A minibinder against an actinomycete NAD-binding protein

A proline at the start of a helix, with a histidine beside it, marks one end of the site on this target, an NAD-binding protein from Actinomycetes (possibly a single domain of it). The site continues across a second helix, rich in small nonpolar residues, and into the loop that follows. Nothing here has been measured: all structures and effects on binding are computed.

Target sequence: MTKLLNNVMTMSNLKNAVDLVRLAQQLNVDIPAVLDVISDSSGGSASLRTLGTVITPHLQGLMRKDIEHFADAVRAQGFDPEELRRRALAGADGLVKAVALATAPGHAA

Starting binder, 75 residues: SKSDYNAAVIRNYITKTLEHVRKASSDDEFAEQVAFARGAVEQLIDEFGVTPQQARDNRDYFRELARRFKAERAQ

Co-folded model of the target and the binder:
């Protein structure tokens, strides 16, 4: 259970990071520089700090499987996992683009 | 241009991802991770604004780098 809860939290935090990267792209800022500052601030997370360096497409597939296992376990306890499940899964959907942008060369503001 | 920057972002992603994949513990894992990385590169080409030539150049770069890393494992 704890590993499944951690994976769900990781993917939920990645959803927030993906949304931030999309906004930063629209704002035409230096995405890696902004993420570096935020990672040392109250808005940081381990997920944000590692974005783009170690999360491969293969690993995100394994995380999706763990999210569904978590959802099944929550349902077996008689609770509704859908809000957290959907948020966690959405973190995987934008991950490839966010990783590419998070590791990109500098971009003039 | 914006498309030139996008093409460079994709090329950098190819390099970093395949550098990670080259460290796979077995040839089967290497092949599997290359297949996933190829799908990710196609997604980036579809989502970023790049010219058809830039898309071809990035696909060629991916194939050549993946082939080179595969050959290194055979040594």
């Amino acid at each position: 259970m704890t590993k499944l809860l951690n994976n769900v939290m990781t993917m939920s935090n990645l959803k927030n990071a993906v949304d931030l990267v999309r906004l930063a792209q629209q704002l035409n800022v230096d995405i890696p520089a902004v993420l570096d500052v935020i990672s040392d601030s109250s808005g940081g997370s381990a997920s944000l700090r590692t974005l783009g360096t170690v999360i491969t497409p293969h690993l995100q597939g394994l995380m999706r499987k763990d999210i569904e296992h978590f959802a099944d376990a929550v349902r077996a306890q008689g609770f509704d996992p859908e809000e957290l499940r959907r948020r966690a899964l959405a973190g995987a959907d934008g991950l490839v683009k966010a990783v590419a942008l998070a590791t990109a060369p500098g971009h003039a503001a | 241009s914006k498309s030139d920057y996008n093409a460079a972002v994709i090329r950098n992603y190819i390099t970093k991802t395949l550098e990670h994949v080259r460290k796979a513990s077995s040839d089967d894992e290497f092949a599997e991770q290359v297949a996933f990385a190829r799908g990710a590169v196609e997604q980036l080409i579809d989502e970023f604004g790049v010219t058809p030539q830039q898309a071809r150049d990035n696909r060629d770069y991916f194939r050549e780098l993946a082939r080179r890393f595969k050959a290194e494992r055979a040594q």

The binder presents its first two helices. From helix 1, Tyr5 and Asn12 hydrogen-bond to the target backbone at Pro105 and Thr103, while Val9 and Tyr13 meet target Ala100 and its neighbours. From helix 2, Phe36 covers target Pro57 and His58, Ala40 lies against Pro57 and Val96, and Leu44 and Phe48 flank Lys97. Each trial makes substitutions in the reference, meaning the best design so far, and is compared with it.

1. Relative to the reference, F36W is predicted to bind about the same. Like the phenylalanine it replaces, the binder's tryptophan lies against target Pro57 and His58, and it also reaches Gly61. Binder Thr17 gains contact with Pro57. The larger ring evidently fits, but the extra surface brings no predicted benefit, and Phe36 stays.

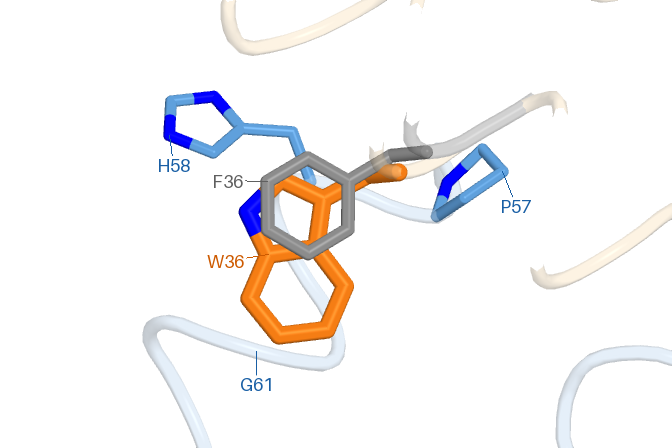
F36W beside target Pro57, His58 and Gly61, with the old side chain gray, the new one orange and target residues blue, as in all close-ups. Here and below, any dashes link polar atoms that lie close in one sampled model; a bond that most other predictions lack is treated as absent in the text.

2. Introducing K2L and L44F greatly decreases the predicted affinity, and no reliable bound arrangement emerges. Binder Lys2 has no lasting contact with the target, whereas Leu44 sits among target Val96, Lys97 and Ala100. A rigid ring too large for that space is the likelier cause, although neither substitution is tested alone. Both are discarded.

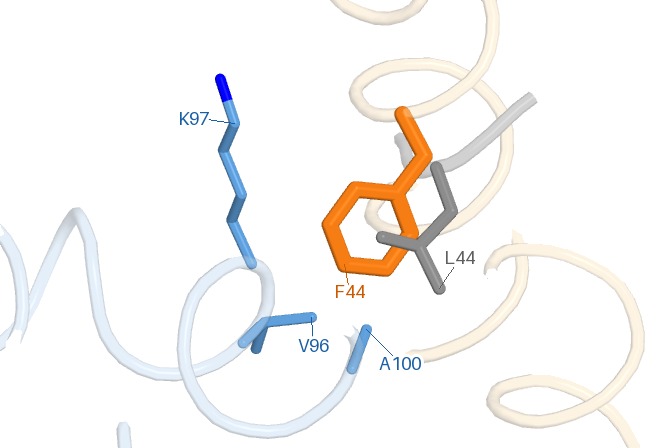
L44F with target Val96, Lys97 and Ala100.

3. Q53R with A71E is expected to make the binder bind no differently. Both positions are in helix 3 and stay clear of the target before and after, which may be why the new charges matter little. Elsewhere, binder Thr17 meets target Pro57 and binder Gln43 hydrogen-bonds to the backbone of target Asp93, without overall gain. The reference is unchanged.

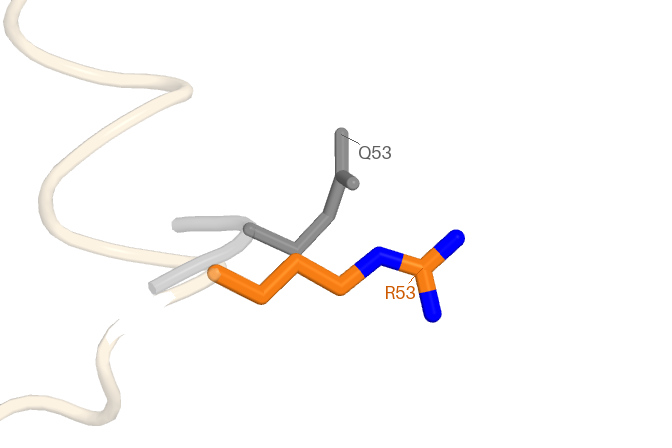
Q53R, with no target residue near enough to be drawn.

4. The K16N, Q43E variant is predicted to bind better than the reference. In helix 1, Lys16 rests against target Thr103, which the shorter asparagine only grazes. In helix 2, Gln43 skims target Asp93 and Val96, while the glutamate settles against Val96. Closer packing there could help, as could the shift toward negative charge near a target helix bearing Lys97, but the credit cannot be divided. This variant becomes the reference.

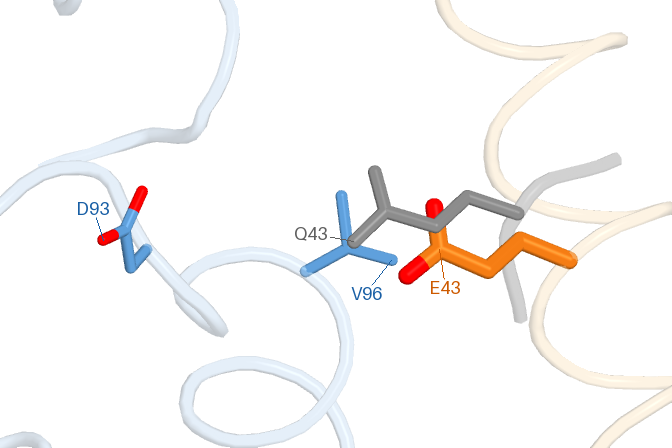
Q43E with target Asp93 and Val96.

5. F48Y brings a large impairment in predicted binding. The tyrosine keeps the phenylalanine's contacts with target Lys97 and Leu101 and adds a hydrogen bond to the Lys97 backbone. However, binder Tyr5 loses its hydrogen bond to the backbone of target Pro105. Accommodating the hydroxyl may shift the binder enough to disturb helix 1, so that a bond gained locally is paid for elsewhere. Phe48 is retained.

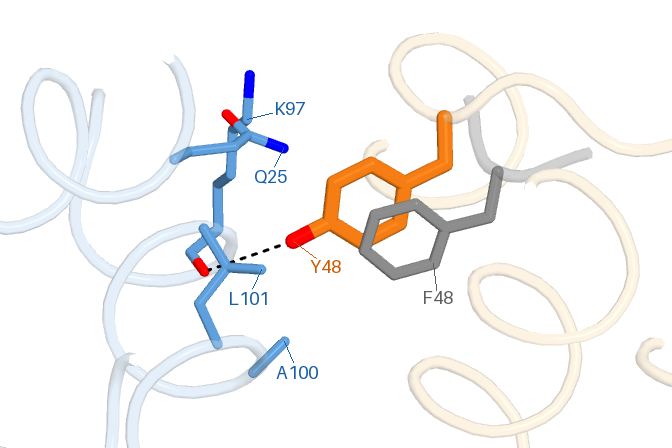
F48Y among target Gln25, Lys97, Ala100 and Leu101.

6. Compared with the reference, F36L is expected to bind better. The binder's leucine touches the same target residues as the phenylalanine, Pro57 and His58, so the contacts alone do not explain the gain. Since tryptophan offers no advantage here either, a compact, branched side chain may simply fit this surface better than a flat ring. Leu36 is carried forward.

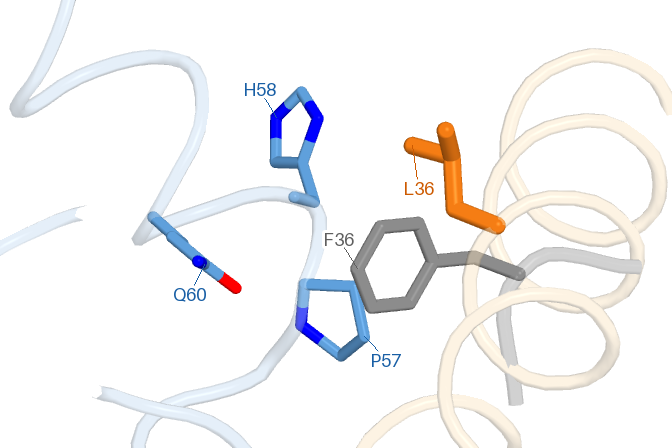
F36L beside target Pro57, His58 and Gln60.

7. Introducing A37S and A40P sharply lowers the modelled affinity. Position 37 only brushes target Pro57, as alanine or serine, and Pro40 keeps the alanine's contacts with Pro57 and Val96. Yet binder Leu36 loses target His58, and binder Glu43 loses Val96. Proline lacks the amide hydrogen needed within a helix, so a distortion of helix 2 would plausibly explain losses on both sides of it, though the serine may contribute. Neither is kept.

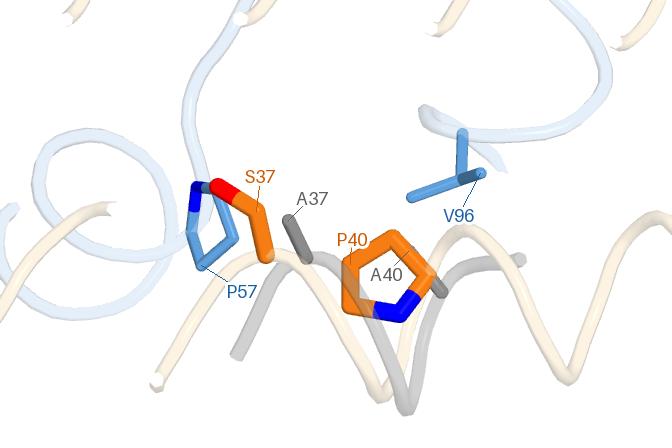
A40P and A37S with target Pro57 and Val96.

8. A8W with E43H is predicted to weaken binding. Binder Ala8 scarcely reaches target Pro105, and the tryptophan makes fuller contact with it. His43 lies against target Val96, as the glutamate does. These contacts do not account for the decline; the loss of a negative charge or the bulk of tryptophan beside the target loop could be responsible. The reference stands.

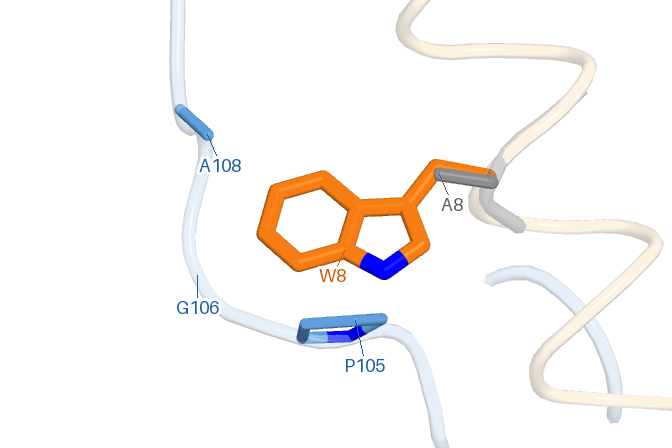
A8W beside target Pro105, Gly106 and Ala108.

9. The A40N, E47R variant is predicted to bind far worse than the reference. Binder Asn40 keeps target Val96 but exchanges Pro57 for a hydrogen bond to Gln60. Arg47 forms a salt bridge with target Asp93, replacing the glutamate's faint contact with Lys97. Binder Thr17 gains Pro57, while His20 loses target Val54 and Leu36 loses His58. The new polar links appear to come at the cost of the surrounding fit, perhaps because asparagine needs more room than alanine. Both substitutions are rejected.

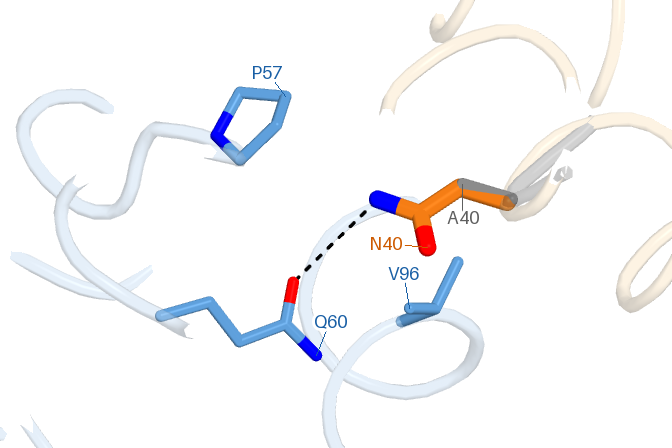
A40N with target Pro57, Gln60 and Val96.

10. V9A with E47K is a severe setback for computed binding. Binder Val9 spans target Ala100 and Ala104, but alanine reaches only Ala104. Lys47 makes no lasting contact and puts a positive charge where the glutamate approaches target Lys97. New contacts, from binder Tyr5 to Ala104 and Phe48 to Ala100, do not compensate. Lost nonpolar packing, charge repulsion or both may be at work, and the reference is kept.

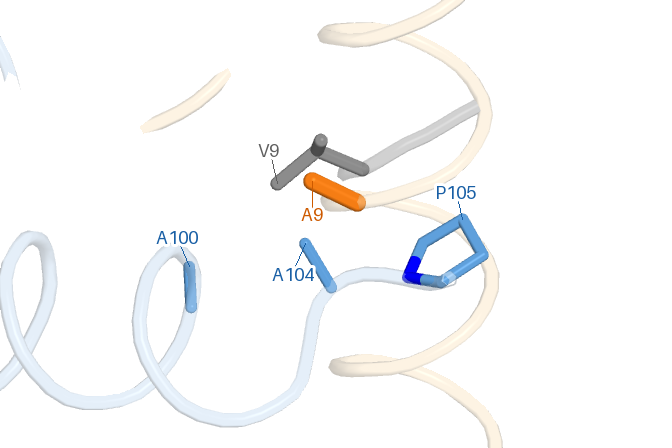
V9A with target Ala100, Ala104 and Pro105.

11. Relative to the reference, Y13R is expected to bind far worse, and the variant cannot be placed on the target with any certainty. Binder Tyr13 covers target Val99 and Ala100. Arginine presumably replaces a broad ring with a flexible, charged group that these nonpolar residues cannot compensate for burying. As a lone substitution, it shows how much the predicted interface depends on this position. Tyr13 stays.

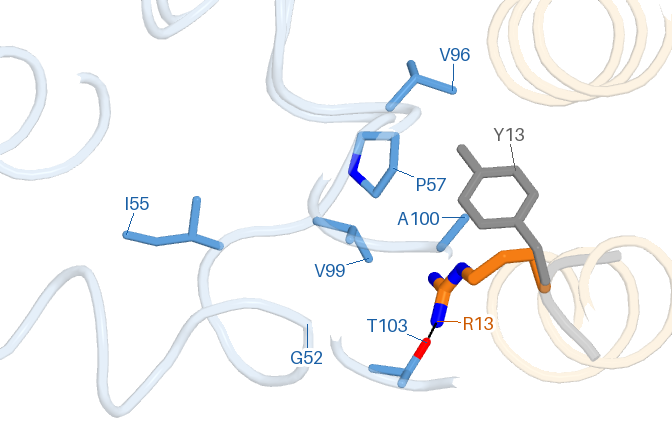
Y13R among target Ile55, Pro57, Val96, Val99, Ala100 and Thr103.

12. Introducing K2R and Y13E strongly decreases the expected affinity, again leaving no dependable complex. Binder Lys2 has only a marginal contact with target Asn28, and arginine preserves its charge. Glutamate at 13 is the likelier cause, since it removes the ring from target Val99 and Ala100. Taken with the arginine result, this suggests that the patch suits neither sign of charge. Neither substitution is adopted.

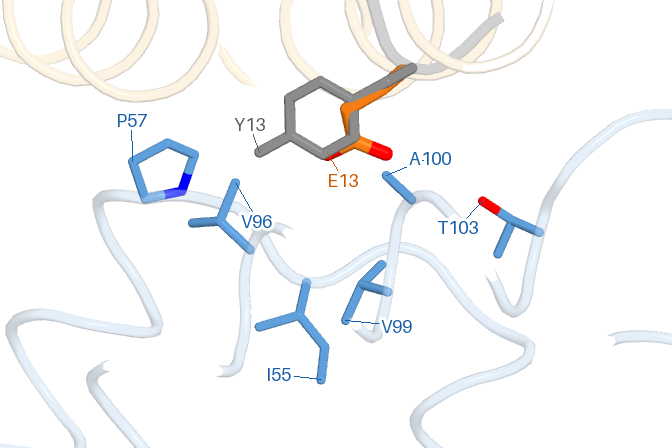
Y13E among target Ile55, Pro57, Val96, Val99, Ala100 and Thr103.

13. Q33E with F48I makes no clear difference to predicted binding. Binder Glu33 meets target His58 as the glutamine does. Ile48 gives up the phenylalanine's close contact with target Lys97 and Leu101, and only skims Gln25 and Leu101. Meanwhile, target Val96 gains binder Tyr13 and loses Leu44. Position 48 seems to tolerate a smaller nonpolar residue more readily than an added hydroxyl, although Glu33 could be masking a cost. The reference is unchanged.

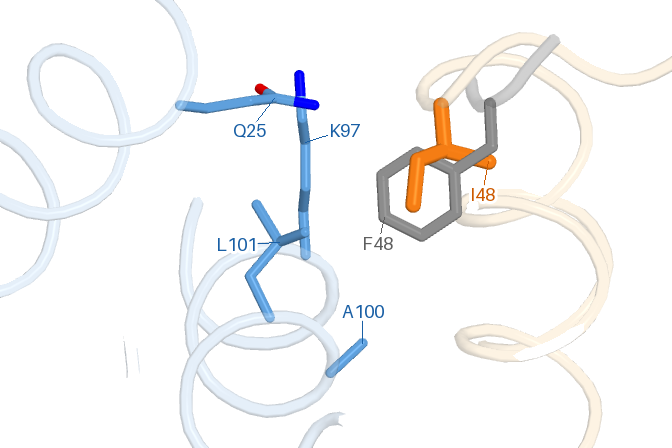
F48I among target Gln25, Lys97, Ala100 and Leu101.

14. The N16F, E43M variant is predicted to bind worse than the reference. Binder Asn16 rests against target Val54, whereas the phenylalanine meets Thr53, Val99 and Thr103. Met43 retains target Val96. Binder His20 trades its Val54 contact for a hydrogen bond to the Thr53 backbone, and Tyr5 loses target His107. The ring may displace helix 1; alternatively, as with E43H, losing the carboxylate may matter. Asn16 and Glu43 remain.

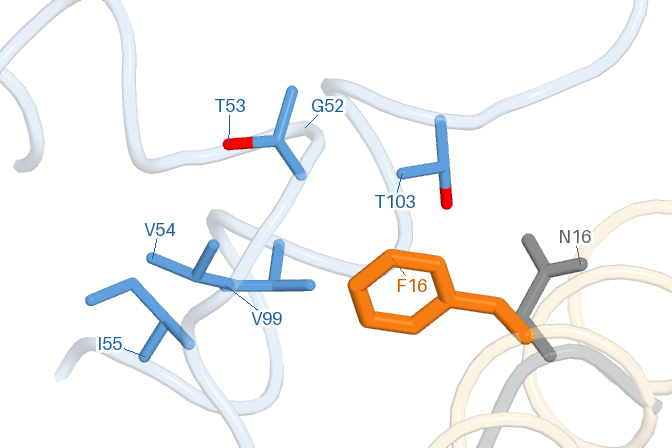
N16F with target Thr53, Val54, Val99 and Thr103.

15. N6L with E47D brings an improvement in modelled binding. Binder position 6 has no lasting target contact as either residue. Glu47 hardly meets target Lys97, but the shorter aspartate lies against it and forms a salt bridge, while binder Ala40 loses contact with target Pro57. A better-placed carboxylate is the natural explanation, although leucine, which favors helices more than asparagine does, may also steady helix 1. Both substitutions enter the reference.

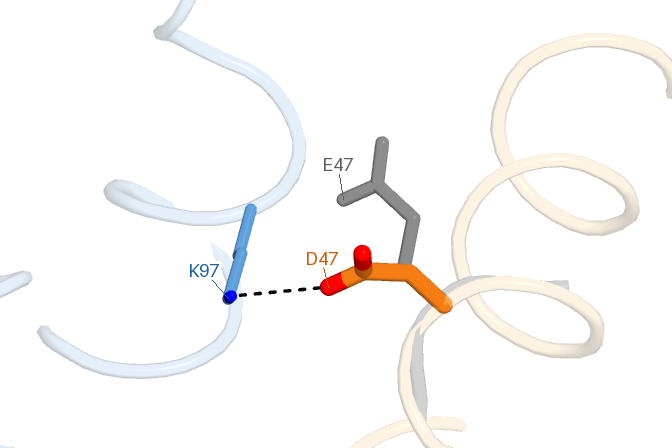
E47D with target Lys97.

16. Against the reference, Y13K with F48Y is predicted to bind far worse, and no trustworthy binding mode is found. Lysine removes the binder's ring from target Val99 and Ala100, repeating the pattern of the other charged replacements. Tyrosine at 48, where phenylalanine meets target Lys97 and Leu101, is already unfavorable by itself in trial 5. Either could suffice, and both are discarded.

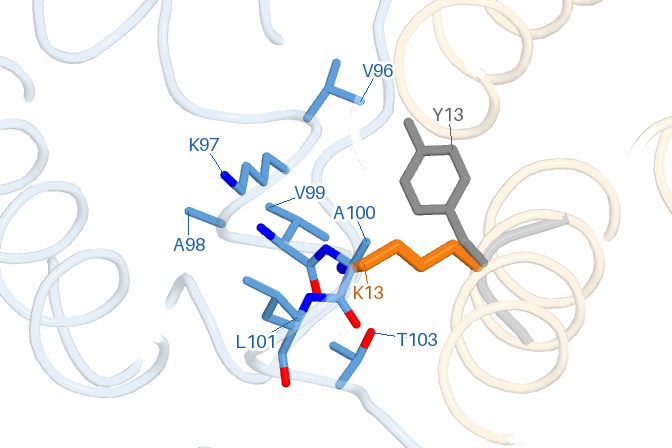
Y13K, with the variant laid onto the earlier design's pose, near target Val96, Val99, Ala100 and Thr103.

17. Introducing L36P and A37R greatly reduces the computed affinity, leaving the binder's position on the target uncertain. Binder Leu36 covers target Pro57 and His58, and Ala37 lies just within reach of Pro57. Proline would remove the leucine's packing and could bend helix 2, while arginine may crowd a space occupied by a methyl group. Their effects cannot be separated, and the reference stands.

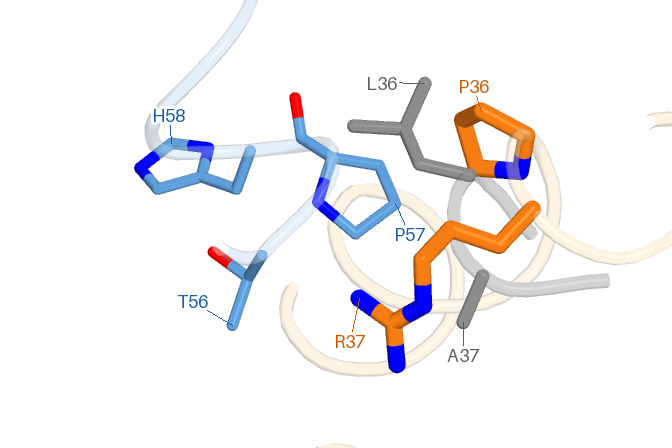
A37R and L36P, with the variant laid onto the earlier design's pose, beside target Thr56, Pro57 and His58.

The best design overall is that of trial 15, carrying N6L, K16N, F36L, Q43E and E47D. It is predicted to bind far better than the starting binder, and its interface is modelled with confidence.

Final binder: SKSDYLAAVIRNYITNTLEHVRKASSDDEFAEQVALARGAVEELIDDFGVTPQQARDNRDYFRELARRFKAERAQ

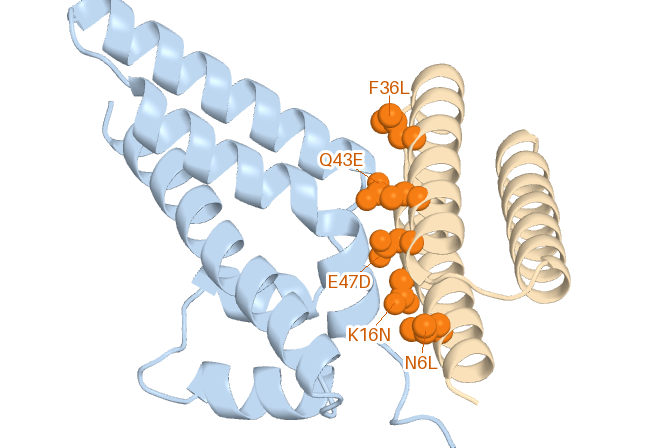
The whole final complex, with the target pale blue, the binder pale orange and the side chains that differ from the start shown as orange spheres.

For this target, the predictions favor a closely fitted nonpolar centre. Binder Tyr13 covers target Val99 and Ala100, Val9 spans Ala100 and Ala104, and Leu44 sits among Val96, Lys97 and Ala100. Leucine at 36 suits target Pro57 and His58 better than either aromatic tried. Position 40 appears to need a small, helix-compatible residue such as alanine, and position 48 a nonpolar one, phenylalanine or possibly isoleucine.

Around that centre, the favored design keeps the hydrogen bonds from binder Tyr5 and Asn12 to the target backbone, although neither residue is varied. It has a modest polar side chain, Asn16, by target Val54, with Glu43 against target Val96 and Asp47 paired with target Lys97. These last three preferences rest on paired substitutions and are correspondingly less certain.

The predictions argue most clearly against charge at binder position 13 and tyrosine at 48. More tentatively, they disfavor proline within helix 2, positive charge at 47, a smaller residue at 9 and large rings at 8, 16 or 44. An added hydrogen bond or salt bridge appears worthwhile only when the rest of the interface remains largely in place.